# Tuning a nanobody against a DUF551 domain-containing protein

Our target is a DUF551 domain-containing protein: MINRIKLEHILEYARQQRHIGQHCKIPPGDMVEIMEIAMRKAGNSPVTPDGWISCSERMPEKYDFDIWVFSPSRGVLDGLQWDGSMFTDDEYQFVIHDATHWMRKVYPAAPQQDGE

Our starting binder is this nanobody: QLQLVESGGGLVQAGGSLRLSCTASGFTSRMGWFRQGPGKEREFVASINIKKGITYYADSVKGRFTISRDNAKNTLYLQMNSLKSEDTAVYYCAAAQKTRGYGGGTYSRTIYWGKGTRVTVSS

Numbering runs sequentially along each chain, without an antibody scheme. All structures are computed, and every statement about binding is a prediction from a modeled interface, not a measurement.

The site is mostly loops, rich in acidic and aromatic residues. Binder R30, F34, S47, A94, A96 and I111 surround target F65, while binder R30 and R42 form salt bridges with target D90 and D66, respectively. Each trial changes the best binder so far, which we call the incumbent.

## Trial 1

We begin with R30->W, replacing the arginine that touches target F65 and pairs with D90. Predicted affinity decreases sharply. No reliable pose emerges, but losing the salt bridge is a plausible cause.

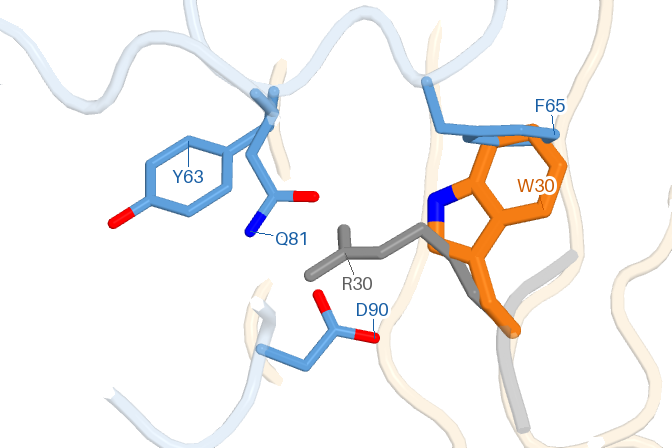
R30->W overlaid on the earlier pose, with the old side chain gray, the new one orange, and target Y63, F65, Q81 and D90 blue. Dashes in these pictures mark polar contacts in a single prediction; the text follows the consensus of the predictions, so the two can differ.

## Trial 2

Next come R30->K, S47->W and A94->Y. All three original residues touch target F65; R30 also pairs with target D90, and S47 hydrogen-bonds to target Y63's backbone. Predicted affinity is lower. The pose is uncertain, though two added rings may crowd target F65.

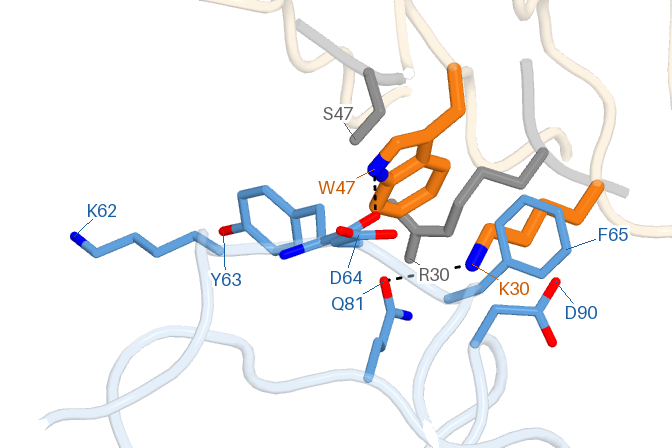
R30->K and S47->W beside target Y63, F65 and D90.

## Trial 3

Y56->M replaces a ring resting on target Y63, and K98->Y a lysine grazing target D89 and E91. Predicted affinity decreases. Without a dependable structure, we cannot say why.

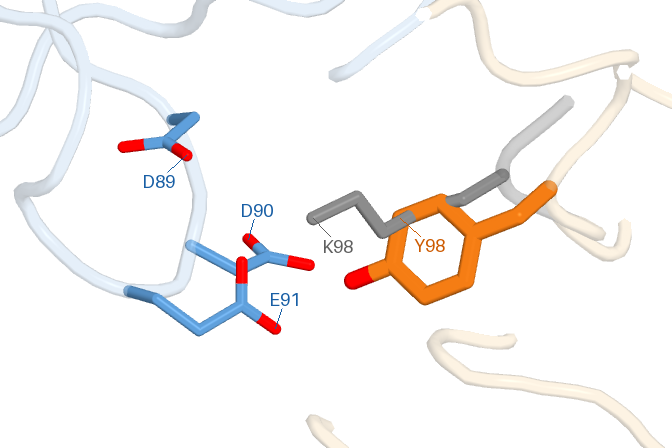
K98->Y overlaid on the earlier pose, near target D89, D90 and E91.

## Trial 4

I50->V trims a residue with no lasting target contact. Predicted affinity is essentially unchanged, so we keep the starting design. Valine also stays clear, and binder Y107 loses its packing against target F94 at little apparent cost.

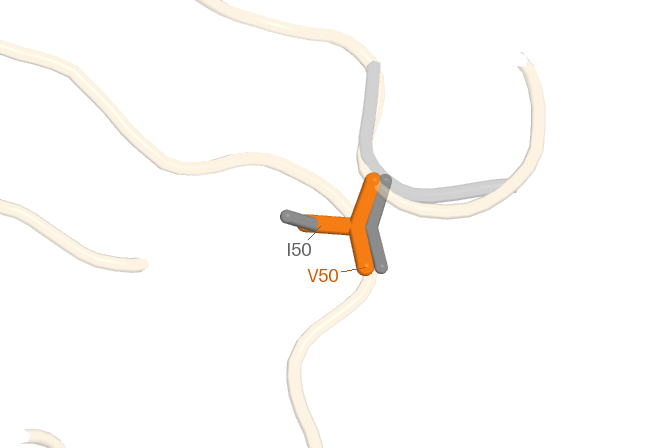
I50->V, with no target residue near enough to draw.

## Trial 5

M31->F alters a residue that only brushes target F65. Predicted affinity is lower, and the pose is unresolved. This position usually faces a nanobody's core, so a rigid ring might disturb the fold.

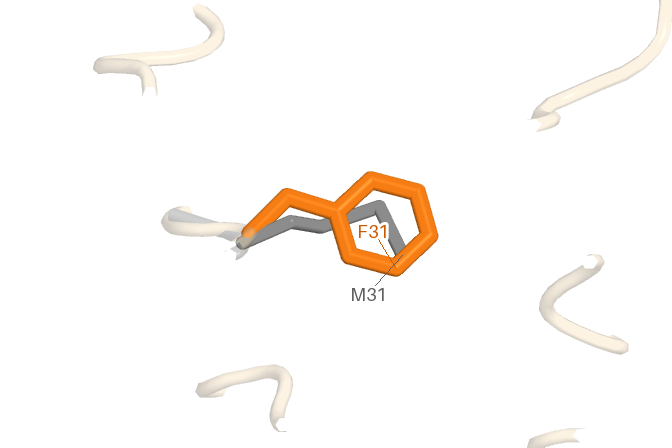
M31->F overlaid on the earlier pose, with no target residue in range.

## Trial 6

Now we combine R30->S, N49->K and I111->H. R30 engages target F65 and D90, N49 grazes that aspartate, and I111 lies against target F65 and K105. Predicted affinity decreases steeply. We have no trustworthy pose, but removing both a salt bridge and an aliphatic contact could explain it.

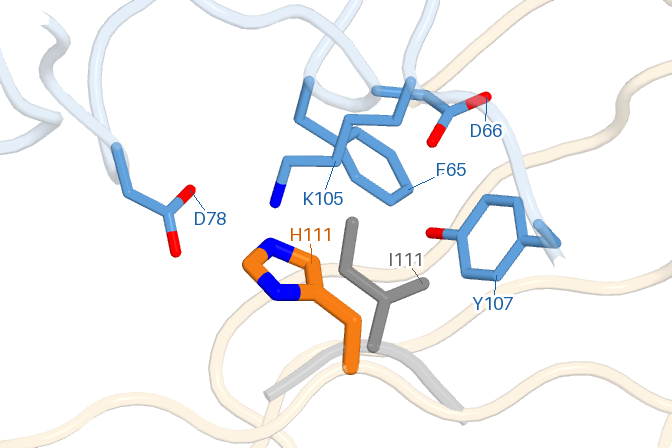
I111->H overlaid on the earlier pose, near target F65, D66 and K105.

## Trial 7

T106->P changes a residue in the binder's long CDR3 loop that has no stable target contact. Predicted affinity increases, giving us a new incumbent. Proline rests against target F94 and the pose shifts: binder Y107 leaves that ring, and binder S47 loses its hydrogen bond to target Y63. The new nonpolar contact, or a stiffer loop, probably outweighs those losses.

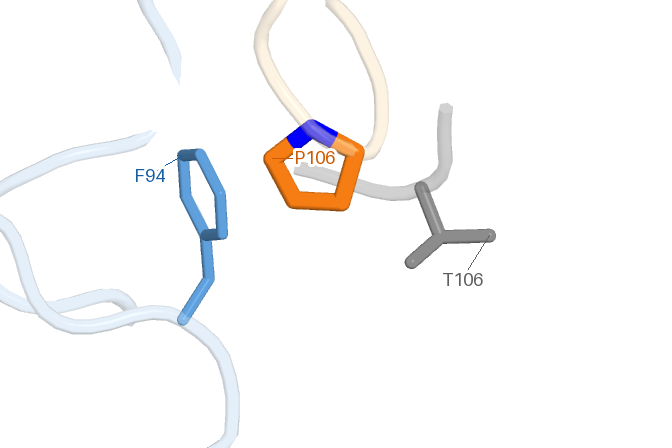
T106->P beside target F94.

## Trial 8

Consider I54->R, G103->W and T110->F. I54 skims target D90 and E91, G103 target V76, and T110 target Y107. Predicted affinity is much lower. The added bulk may not fit, but there is no reliable pose to check.

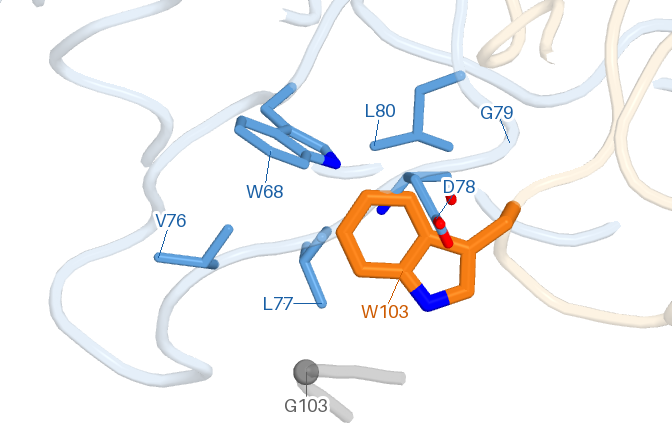
G103->W overlaid on the earlier pose, near target W68, V76 and L77.

## Trial 9

Here we make G105->S, P106->V and R109->N. G105 grazes target L77 and F94, and P106 rests on that same ring. R109 touches target G79, pairs with D90 and bonds through its backbone to target K105. Predicted affinity increases greatly, and all three changes carry forward.

V106 keeps the contact with target F94, which S105 brushes. N109 still touches target G79, and its backbone bonds to target D78 and K105. Elsewhere, binder K98 now pairs with target D90, and binder W113 hydrogen-bonds to target Y107. The loop may sit better with lysine taking over the salt bridge, though no single change can claim the gain.

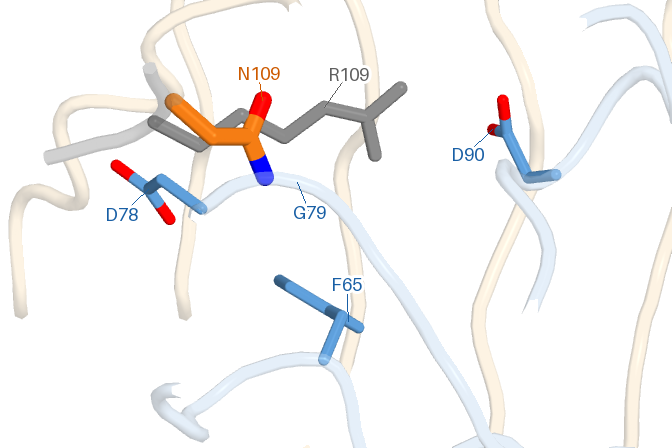
R109->N among target F65, D78, G79 and D90.

## Trial 10

S47->T adds a methyl group to a residue touching target F65. Predicted affinity holds steady, and the incumbent stays. Threonine leans on target Y63 instead, while binder K52, I111 and W113 lose interactions with target E91, K105 and Y107, respectively. The contacts don't explain why this costs so little.

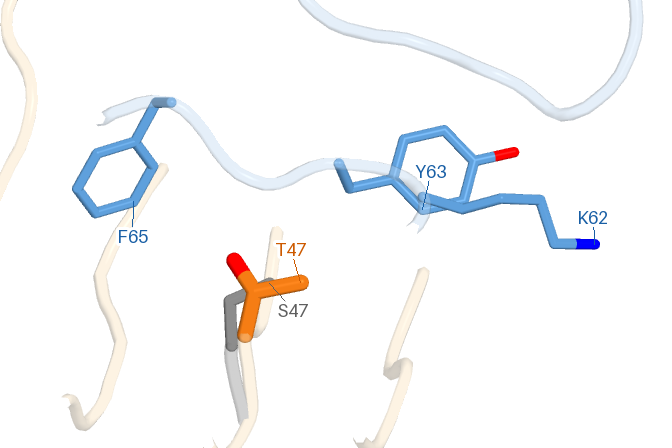
S47->T near target K62, Y63 and F65.

## Trial 11

K52->R replaces a lysine that packs and pairs with target E91, while V106->P replaces the valine on target F94. We see a large decrease in predicted affinity. Proline keeps that contact, but arginine merely grazes target D90. The lost salt bridge may outweigh new hydrogen bonds from binder G104 and S108 to target R74 and D78, or proline may suit the altered loop poorly.

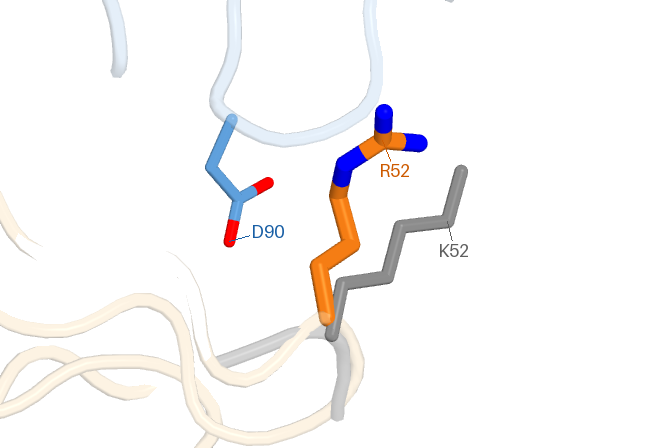
K52->R near target D90.

## Trial 12

We pair S108->K with I111->T. S108 brushes target D78, while I111 sits against target F65, D66 and K105. Predicted affinity is far lower. Lysine stays as peripheral as serine, but threonine only skims target D66 and Y107, making lost packing the likelier cause.

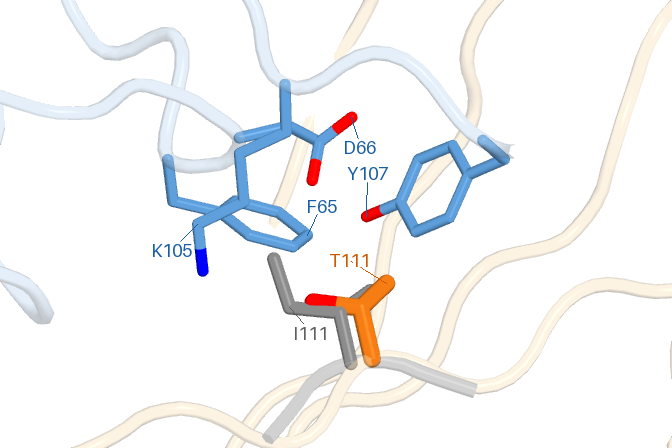
I111->T among target F65, D66, K105 and Y107.

## Trial 13

Now take Y56->I and I111->V. Y56 lies against target Y63 and D90, hydrogen-bonding to the latter's backbone; I111 touches target F65, D66 and K105. Predicted affinity decreases markedly.

I56 touches target K62 and Y63 but loses D90, and V111 retains only target F65. Binder K52 also stops packing against target E91, although binder S108 gains a bond to target D78. Both smaller side chains probably lack the necessary reach.

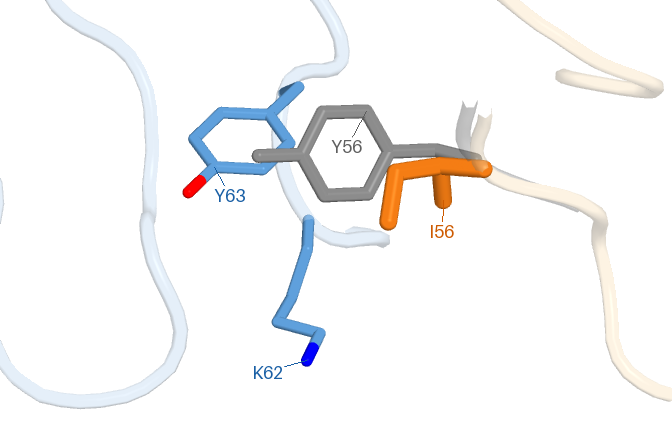
Y56->I beside target K62 and Y63.

## Trial 14

S47->N puts an amide in place of the serine touching target F65. Predicted affinity is lower. Asparagine leaves that ring to pack against target Y63 and bond to its backbone, and binder K52 loses packing with target E91. Threonine shifted similarly without penalty, so the longer, more polar amide may itself fit poorly.

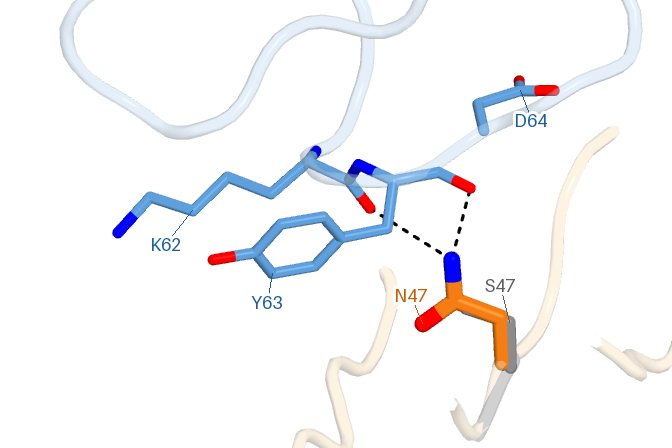
S47->N near target K62, Y63 and D64.

## Trial 15

N49->R comes with Y56->N. N49 packs against and hydrogen-bonds to target D90 and E91, while Y56 spans target Y63 and D90. Predicted affinity decreases.

R49 pairs with target E91 and bonds to D90's backbone, but N56 keeps only target Y63, and binder K52 and I111 lose some packing. The new salt bridge apparently cannot cover these losses.

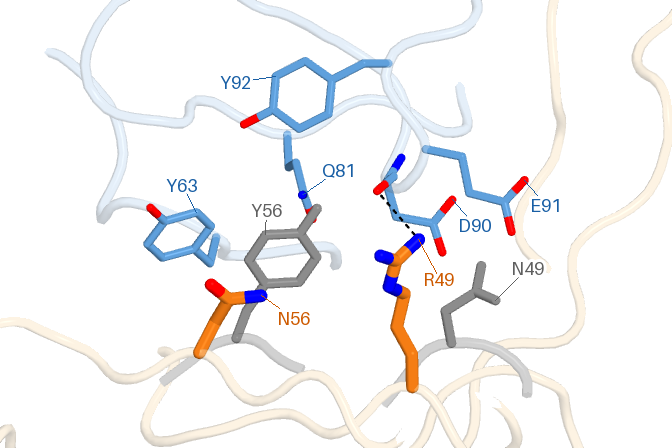
N49->R and Y56->N near target Y63, D90 and E91.

## Trial 16

Next are R30->K and S108->T. R30 packs against target F65 and D90, pairs with D90 and hydrogen-bonds to target Q81; S108 grazes target D78. Predicted affinity is much lower.

T108 remains peripheral. K30 keeps everything except the packing against target D90, and binder K98 loses its salt bridge there. Arginine's flat guanidinium group may organize this cluster in a way charge alone cannot.

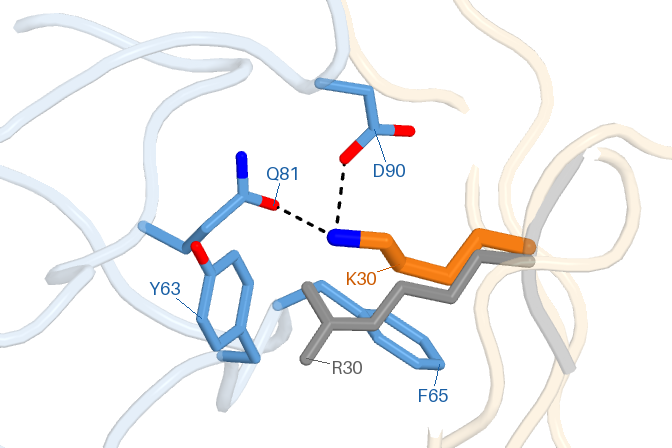
R30->K among target Y63, F65, Q81 and D90.

## Trial 17

We combine S47->T, K52->R and Y56->R. S47 touches target F65, K52 pairs with target E91, and Y56 holds target Y63 and D90. Predicted affinity decreases sharply.

T47 preserves its contact, but R52 only brushes target E91, R56 keeps just target Y63, and binder R30 loses its salt bridge. Crowded positive charges may disrupt the pairing, even on an acidic surface.

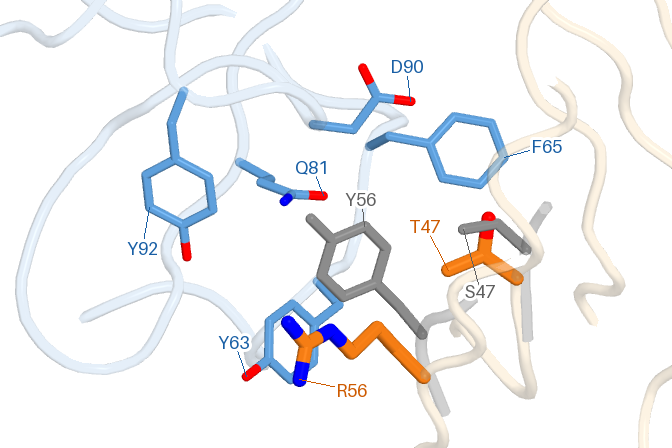
Y56->R and S47->T near target Y63, F65 and D90.

## Trial 18

T28->A alters a residue with no persistent target contact, and S108->K one that skims target D78. Predicted affinity is higher, and this becomes the incumbent.

Neither residue gains contacts, so these don't explain the increase, though lysine might be attracted to the acidic surface from a distance. The result also suggests that I111->T drove the loss in trial 12.

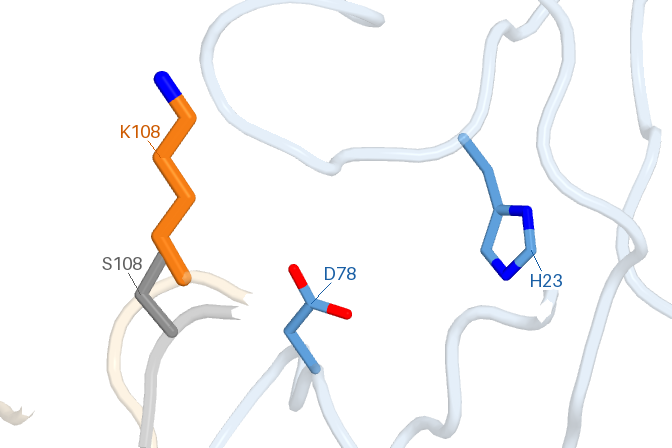
S108->K near target H23 and D78.

## What this target wants

Our best design carries T28->A, G105->S, T106->V, S108->K and R109->N. Its interface is confidently modeled, and its predicted affinity is far higher than at the start.

Here is its sequence: QLQLVESGGGLVQAGGSLRLSCTASGFASRMGWFRQGPGKEREFVASINIKKGITYYADSVKGRFTISRDNAKNTLYLQMNSLKSEDTAVYYCAAAQKTRGYGGSVYKNTIYWGKGTRVTVSS

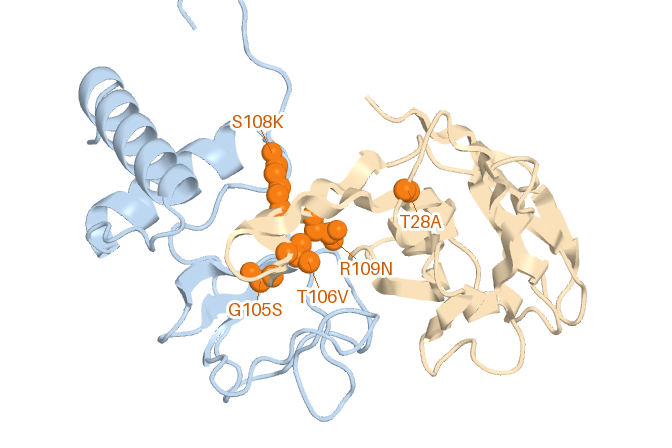
The final complex, with the target pale blue, the binder pale orange and side chains that differ from the start as orange spheres.

The predictions favor a snug cradle around target F65: aromatic binder F34 and F44, a full-sized isoleucine at 111, and small residues at 47 and 94. Alongside it, binder R42 and W113 hold target D66, although neither is varied here.

Around target D90 and E91, they favor precisely placed partners on the binder: arginine at 30, lysines at 52 and 98, and hydrogen bonds from N49 and Y56. In CDR3, they favor a nonpolar residue at 106, best as valine together with S105 and N109. That loop meets target F94, through binder S105 in the final model.

They disfavor replacing binder R30, and combinations that shrink Y56 or I111 or add large rings around the cradle. Even on this acidic target, the placement of a positive charge seems to matter more than simply having one.